# Recognizing an acidic loop on an mRNA interferase

This site on a Bacillales mRNA interferase posed a mixed chemical problem. An aspartate-rich loop lay beside strands bearing both leucines and charged side chains. Carboxylates give up their water reluctantly, so an antibody Fv had to supply polar partners while also covering nonpolar surface.

Target sequence: MKRGDVYLADLSPVKGSEQGGKRPVVIIQNNTGNKYSPTVIVAAITGKINKAKIPTHVEIDADTYHLDMDSVILLEQIRTIDKKRLLERLTNLSEEKMKEVDNALAISVDLHPLT

Starting Fv: VH: QVQLQESGPGLVKPSETLSLTCTVSGGVVDYIFRRWGWIRQPPGKGLEWIGSILSKGKTDYNPSLKSRVTISVDTSKNQFSLKMNSMTAADTAVYYCARIIRIRNKKLGGRPSVYVLYWGQGTLVTVSS VL: QSALTQPPSVSGAPGQRVAISCTGSSANIGGGIIVHWYQQLPRTAPKLLIYGNSKRPSGVPDRFSGSQSGTSASLVITGLQPEDEADYFCQSYDSSLNVLVFGTGTKVTVL

Co-folded model of the target and the binder:
């Protein structure tokens, strides 16, 4: 399990506007945590619908990544979950796509790049 | 990694029903967007698509086989199945279960891209008296 | 059932280039229909080799390439190697019948 991997995960139960059910998630936790921690930090992925583009969303192409549908990573829908919620590894995102994820994550949590 | 494994009888008598099961390991059948299918290959010949099923149960069958084919899903066992009635010698083939991708290609005007991502190992079914 | 037409066999020496054609109609290849390719090594199941006309799955060497134009598609193998000896099948989708359509298959022999 590495940062940038996409897994199918069971995110239920949830409340309100939280993203739940079986859905893809991307691993955004550092690889030391991925190796040693019983938990993992993820961002939820949802099917692409006619949503307004916002800076915390990252689009991923189904054909490029062998996904069941064109999708959007929601960097505002971050969770720490037990690794037991991970059901299946689906794919891994490219380095270029993870740079987009890093930017969206920084925006979502109000971080600035260190220069 | 996802693996698919066929199971069922290797010998079927003429006019009887073939029943095959595909067991999925390393992957999840119970996900609403997943499409699963069956493909066969007569010995020394080409490939023929039999049909597919979405995990919620919607099926698509090859029109030439539709009258005698049933594909079903058992999500509790992480399996899907093929039944084919009225088997004849012409149905002797290696039968493969499959993970099928169906998506729309935006660059080609939303035309469907449909392909087999993972193949099972295959099981020979012989129809003989 | 309709099929995509492929040559029955092609051959080449190690290091050479071979090309496999896949010919259909406007219903299954013409007009921008998407073509996929599978490799079937002797006594094994097929394996996805090229998808979306020209994309390679992880683990497929870059000496395999695919293209599509008009009612035809092509698989090219450069730097032919002994392990490339296999059957190769193209595949498209007929949206009017909702069926996967496979090519007739091509045996590649390495001399």

Binder residues are marked HC (heavy chain) or LC (light chain), unmarked residues belong to the target, and numbering is sequential along each chain. All structures and binding effects here were computed and would need experiments to confirm them.

In the starting design, which served as the first lead, CDR-H1 lay against L8, K22, L87 and E88 and reached D68 and M69. CDR-H3 and the light chain met the loop around D63 and H66.

## 1. HC N105S and HC Y115W

The predicted binding call for HC N105S with HC Y115W was a loss. HC N105 had only grazed D63, whereas HC Y115 had packed against H66 and hydrogen-bonded to it. Tryptophan is bulkier and lacks that hydroxyl, but the mutant could not be placed reliably, leaving the cause open.

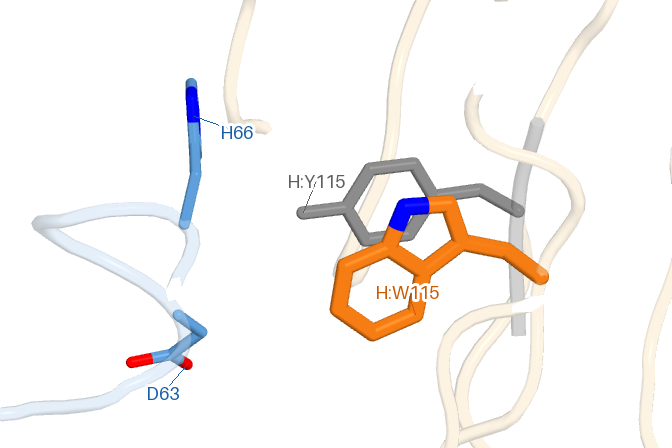
HC Y115W near target D63 and H66, with the old side chain gray, the new one orange and target residues blue. Here and below, any dashes link polar atoms that lie close in one sampled model; the discussion ignores those that don't recur across predictions.

## 2. HC R34I and LC K55M

Modeling suggested that, with HC R34I and LC K55M, the binder lost affinity. The swaps removed cations that had formed salt bridges, HC R34 with D68 and E88, and LC K55 with D63. No dependable structure emerged to show whether the nonpolar replacements offered anything in return.

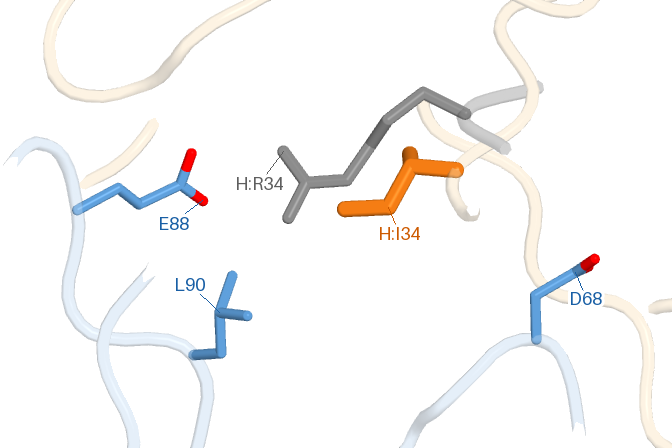
HC R34I near target D68, E88 and L90.

## 3. HC R34F and HC K107S

The mutant carrying HC R34F and HC K107S was annotated as probably a better binder, and it became the current lead. Phenylalanine traded the arginine's salt bridges for packing against L8, E88 and L90, plausibly a good match for two leucines. HC R99 switched its salt bridge from D68 to E88, and HC N105 gained a hydrogen bond to D63. Neither residue at HC 107 made steady contact, although HC K106 was no longer close to the like-charged K48.

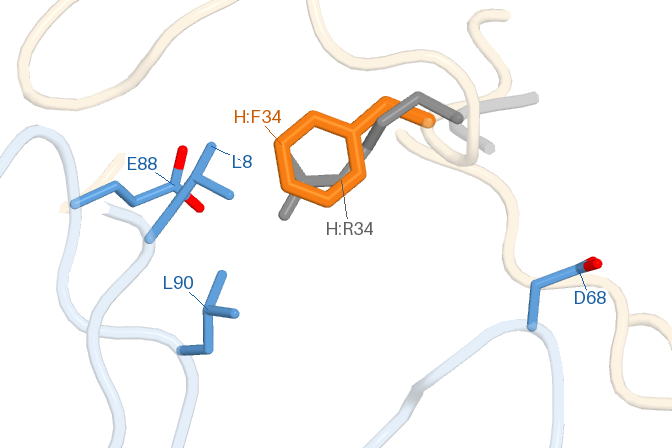
HC R34F with target L8, D68, E88 and L90.

## 4. HC G27A and HC F33L

For binding, HC G27A with HC F33L was predicted to be very harmful. HC G27 had brushed L87 and E88, and HC F33 had rested on D68 and M69. An added methyl might have strained the backbone, or leucine might have replaced the flat ring poorly. Without a credible pose, neither explanation could be checked.

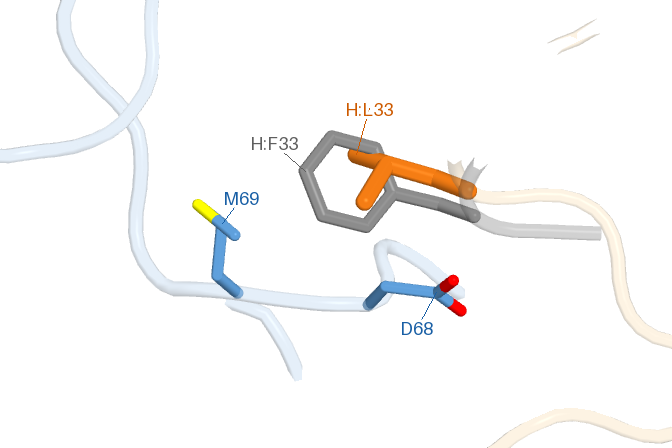
HC F33L near target D68 and M69.

## 5. HC N105S and HC Y115R

The computed call for HC N105S with HC Y115R was a gain, and both were carried forward. Serine hydrogen-bonded to D61 and D70, where asparagine had bonded to D63. Arginine kept a hydrogen bond to H66 and engaged D63 through both a salt bridge and a bond to its backbone, which LC Y51 released. The backbones of HC R104 and HC K106 also bonded to D68 and D70. Since serine had appeared in mutant 1, the choice at HC 115 probably mattered, although the background had changed too.

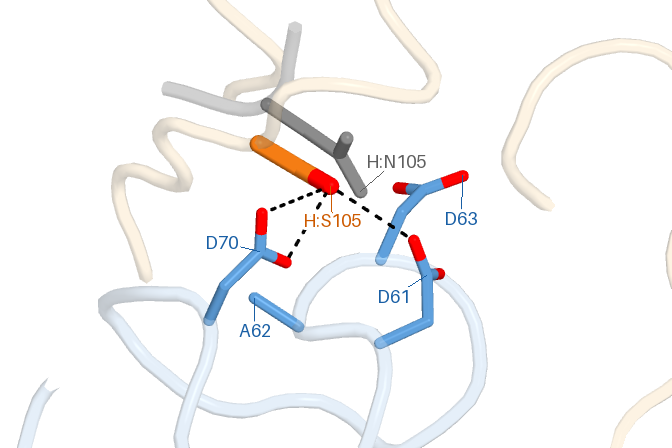
HC N105S with target D61, A62, D63 and D70.

## 6. HC Y31F and HC R104H

In the model, the binder retained its affinity after HC Y31F and HC R104H, and the current lead stood. Phenylalanine covered L8 and K22 as tyrosine had, suggesting that the hydroxyl was dispensable. HC 104 bonded to D68 backbone to backbone, which histidine could do as readily as arginine.

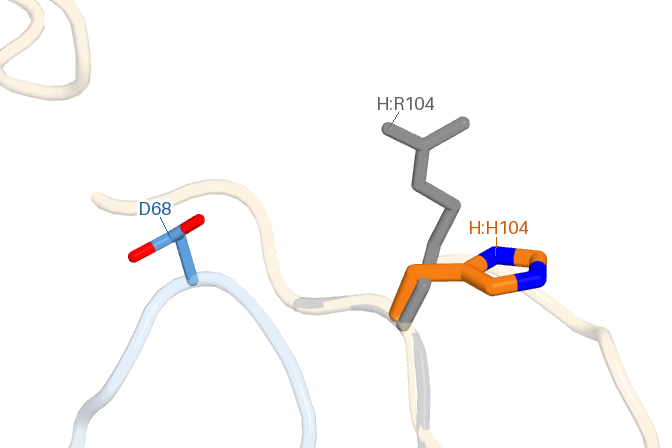
HC R104H beside target D68.

## 7. HC I103F, HC S107L and HC R115G

Together, HC I103F, HC S107L and HC R115G were predicted to make a much worse binder. Phenylalanine gave up the packing on A62 and D63 and merely skimmed H66. Leucine could not keep the hydrogen bond that HC S107 now made to D61, and glycine erased the arginine's bonds to D63 and H66. Neighboring bonds to D61 and D68 also disappeared, suggesting a broad loosening of CDR-H3.

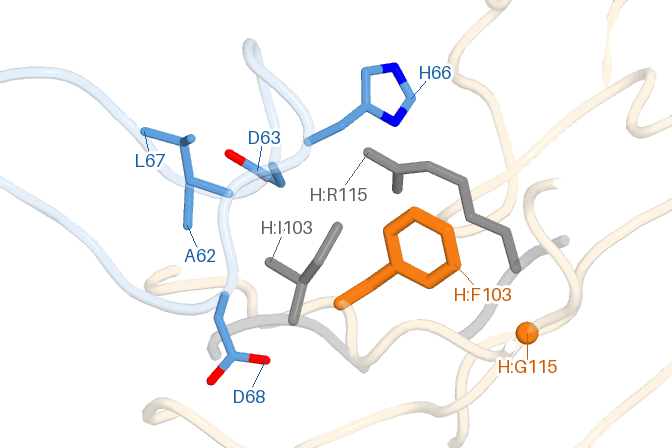
HC I103F and HC R115G with target A62, D63, H66, L67 and D68.

## 8. HC F33H and LC K55M

For predicted binding, HC F33H with LC K55M was inconsequential, and neither was kept. Histidine lost the packing on M69 but stayed against D68 and hydrogen-bonded to it. Methionine replaced salt bridges to D61 and D63, and a hydrogen bond to T64, with packing on D63 and T64. The lysine's charge therefore seemed negotiable in this setting.

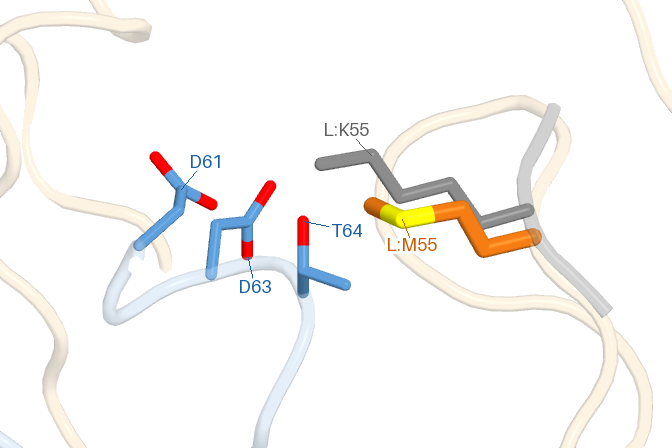
LC K55M with target D61, D63 and T64.

## 9. HC S105N and LC K55S

The modeled call for HC S105N with LC K55S was a loss. Asparagine held D70 but not D61, and the backbone bonds from HC R104 and HC K106 vanished, perhaps because the larger side chain displaced the loop. Serine at LC 55 made no lasting contact, offering neither lysine's charge nor methionine's packing.

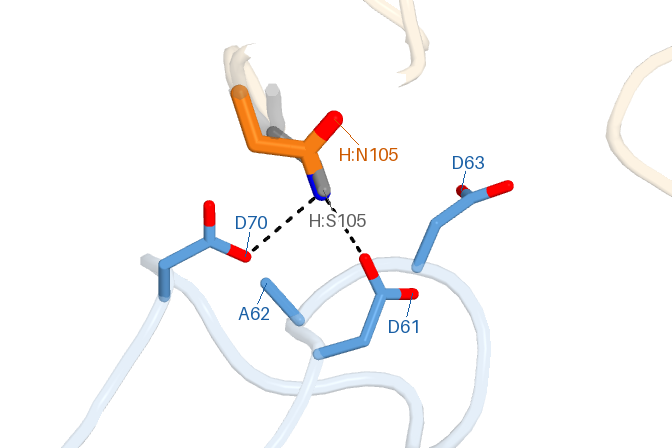
HC S105N with target D61, A62, D63 and D70.

## 10. HC F33Y, HC F34M and HC I101L

Modeling suggested that HC F33Y, HC F34M and HC I101L left affinity about the same, so the current lead remained. Tyrosine preserved the packing on D68 and M69. Methionine only brushed L8, E88 and L90, and leucine kept isoleucine's contact with H66 but lost L67. The contacts did not explain why this thinner packing cost so little.

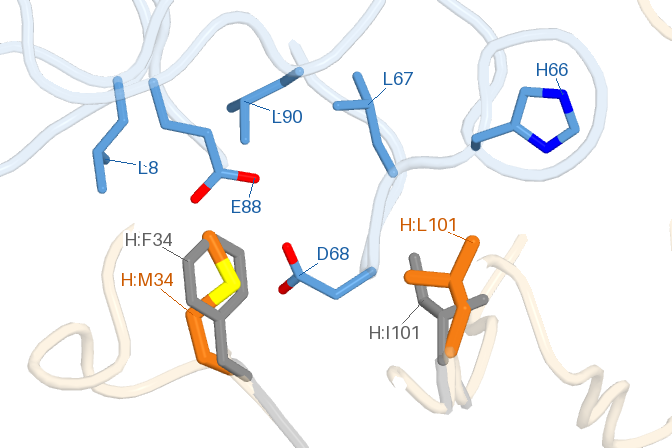
HC I101L and HC F34M with target L8, H66, L67, D68, E88 and L90.

## 11. HC V28N, HC D30E and HC R99P

The forecast for HC V28N, HC D30E and HC R99P was a far worse binder, with no trustworthy pose. HC V28 had packed on L87 and bonded to E88 through backbone, HC D30 had made a backbone hydrogen bond to K22, and HC R99 had paired with E88. Any swap could have contributed, though proline necessarily removed the salt bridge and may have distorted the base of CDR-H3.

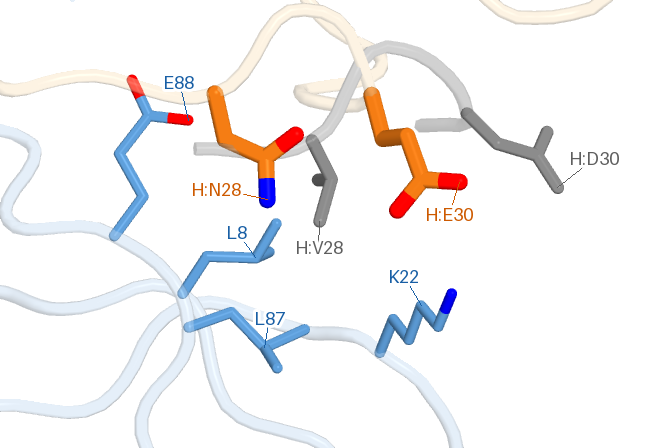
HC V28N and HC D30E near target L8, K22, L87 and E88.

## 12. HC F33Y, HC I103V and HC K106R

For binding, HC F33Y, HC I103V and HC K106R were computed to be jointly beneficial, and this mutant became the current lead. Tyrosine still lay on D68 and M69, and the smaller valine still covered A62 and D63. Arginine kept the backbone bond to D70 and added a salt bridge to E59, a plausible but unisolated source of the gain.

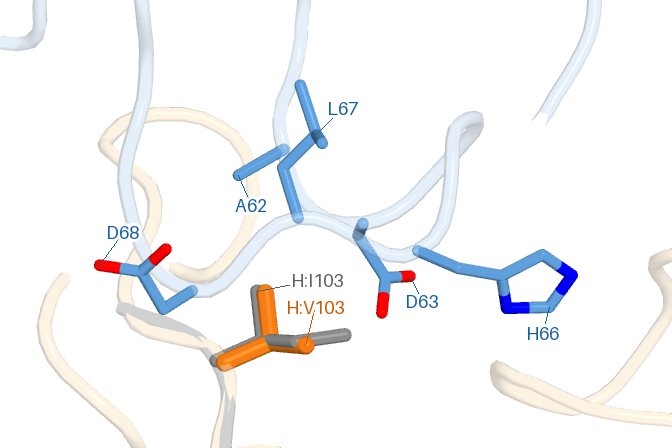
HC I103V with target A62, D63, H66, L67 and D68.

## 13. HC R102N, HC V103I and HC S107A

The predicted call for HC R102N, HC V103I and HC S107A was a loss. HC 102 hardly touched D68 in either form, although the swap removed a positive charge near an acidic surface. Isoleucine added contact with H66, while alanine forfeited the hydrogen bond to D61. The missing hydroxyl offered the most direct explanation.

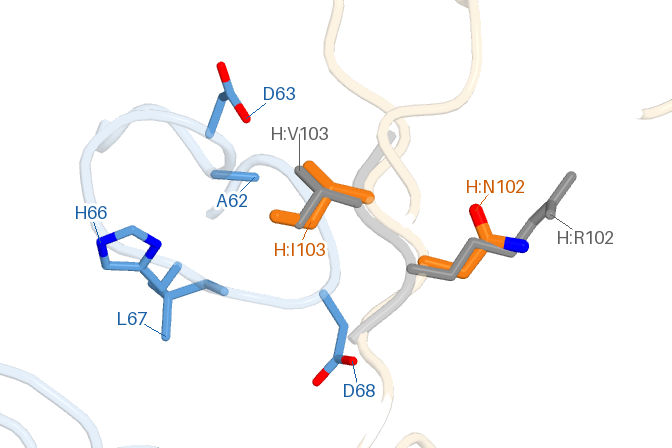
HC V103I and HC R102N with target A62, D63, H66, L67 and D68.

## 14. HC R99Y and HC S107Y

Modeling suggested that HC R99Y and HC S107Y sharply reduced affinity. The salt bridge to E88 and the hydrogen bond to D61 were both lost, and the binder adopted a different pose. There HC Y107 bonded to R89 and N92 and packed on R89, L90 and T91, which apparently did not compensate.

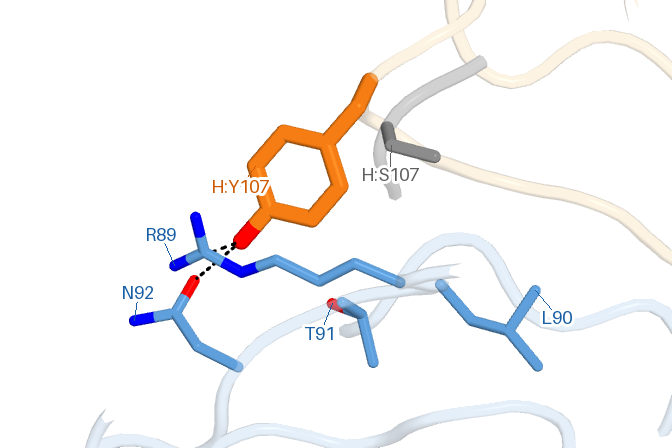
HC S107Y with target R89, L90, T91 and N92, the old binder laid onto the new pose.

## 15. HC I101L and LC P57Q

With HC I101L and LC P57Q, the mutant was annotated as probably a better binder, and both swaps were kept. Leucine again held H66 and released L67. Glutamine hydrogen-bonded to H66, where proline had made no steady contact. That bond was the likelier contributor, although neither swap was tested alone.

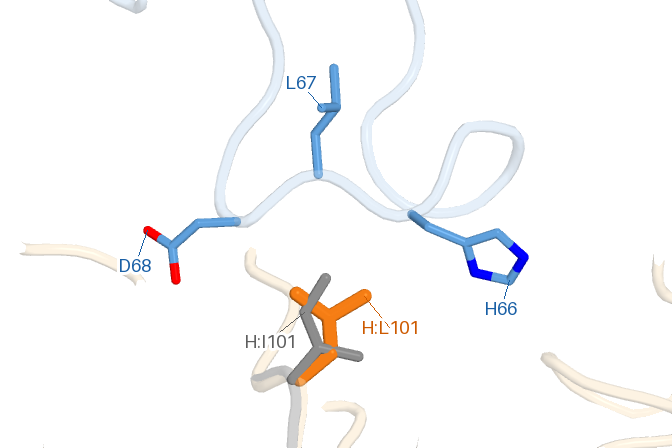
HC I101L with target H66, L67 and D68.

## What the predictions favored

Mutant 15 was the best design overall, with a confidently modeled interface and far better predicted binding than the start. It carried HC F33Y, HC R34F, HC I101L, HC I103V, HC N105S, HC K106R, HC K107S, HC Y115R and LC P57Q.

Final Fv: VH: QVQLQESGPGLVKPSETLSLTCTVSGGVVDYIYFRWGWIRQPPGKGLEWIGSILSKGKTDYNPSLKSRVTISVDTSKNQFSLKMNSMTAADTAVYYCARILRVRSRSLGGRPSVRVLYWGQGTLVTVSS VL: QSALTQPPSVSGAPGQRVAISCTGSSANIGGGIIVHWYQQLPRTAPKLLIYGNSKRQSGVPDRFSGSQSGTSASLVITGLQPEDEADYFCQSYDSSLNVLVFGTGTKVTVL

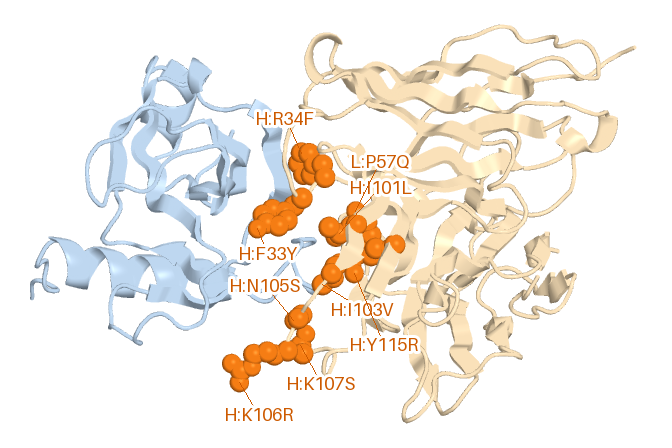
The final complex, with the target pale blue, the binder pale orange and side chains that differ from the start as orange spheres.

On the strands, the predictions favored nonpolar cover: HC V28 on L87, an aromatic ring at HC 31 on L8 and K22, and phenylalanine at HC 34 on L8 and L90, where methionine was also tolerated. HC D30 and HC R99 supplied opposite charges for K22 and E88.

On the acidic loop, they favored small hydroxyls at HC 105 and HC 107 for D61 and D70, arginine at HC 115 for D63, and backbone bonds from HC 104 and HC 106. Arginine was preferred at HC 106, although its bridge to E59 did not persist in the final model. A ring at HC 33 suited D68 and M69, a compact aliphatic residue at HC 103 suited A62 and D63, and H66 accepted both aliphatic packing and a hydrogen bond from LC Q57.

The changes to avoid, all inferred from combined swaps, were bulky residues at HC 103 or HC 107, removal of the serine hydroxyls, a short side chain at LC 55, and loss of arginine at HC 99 or HC 115.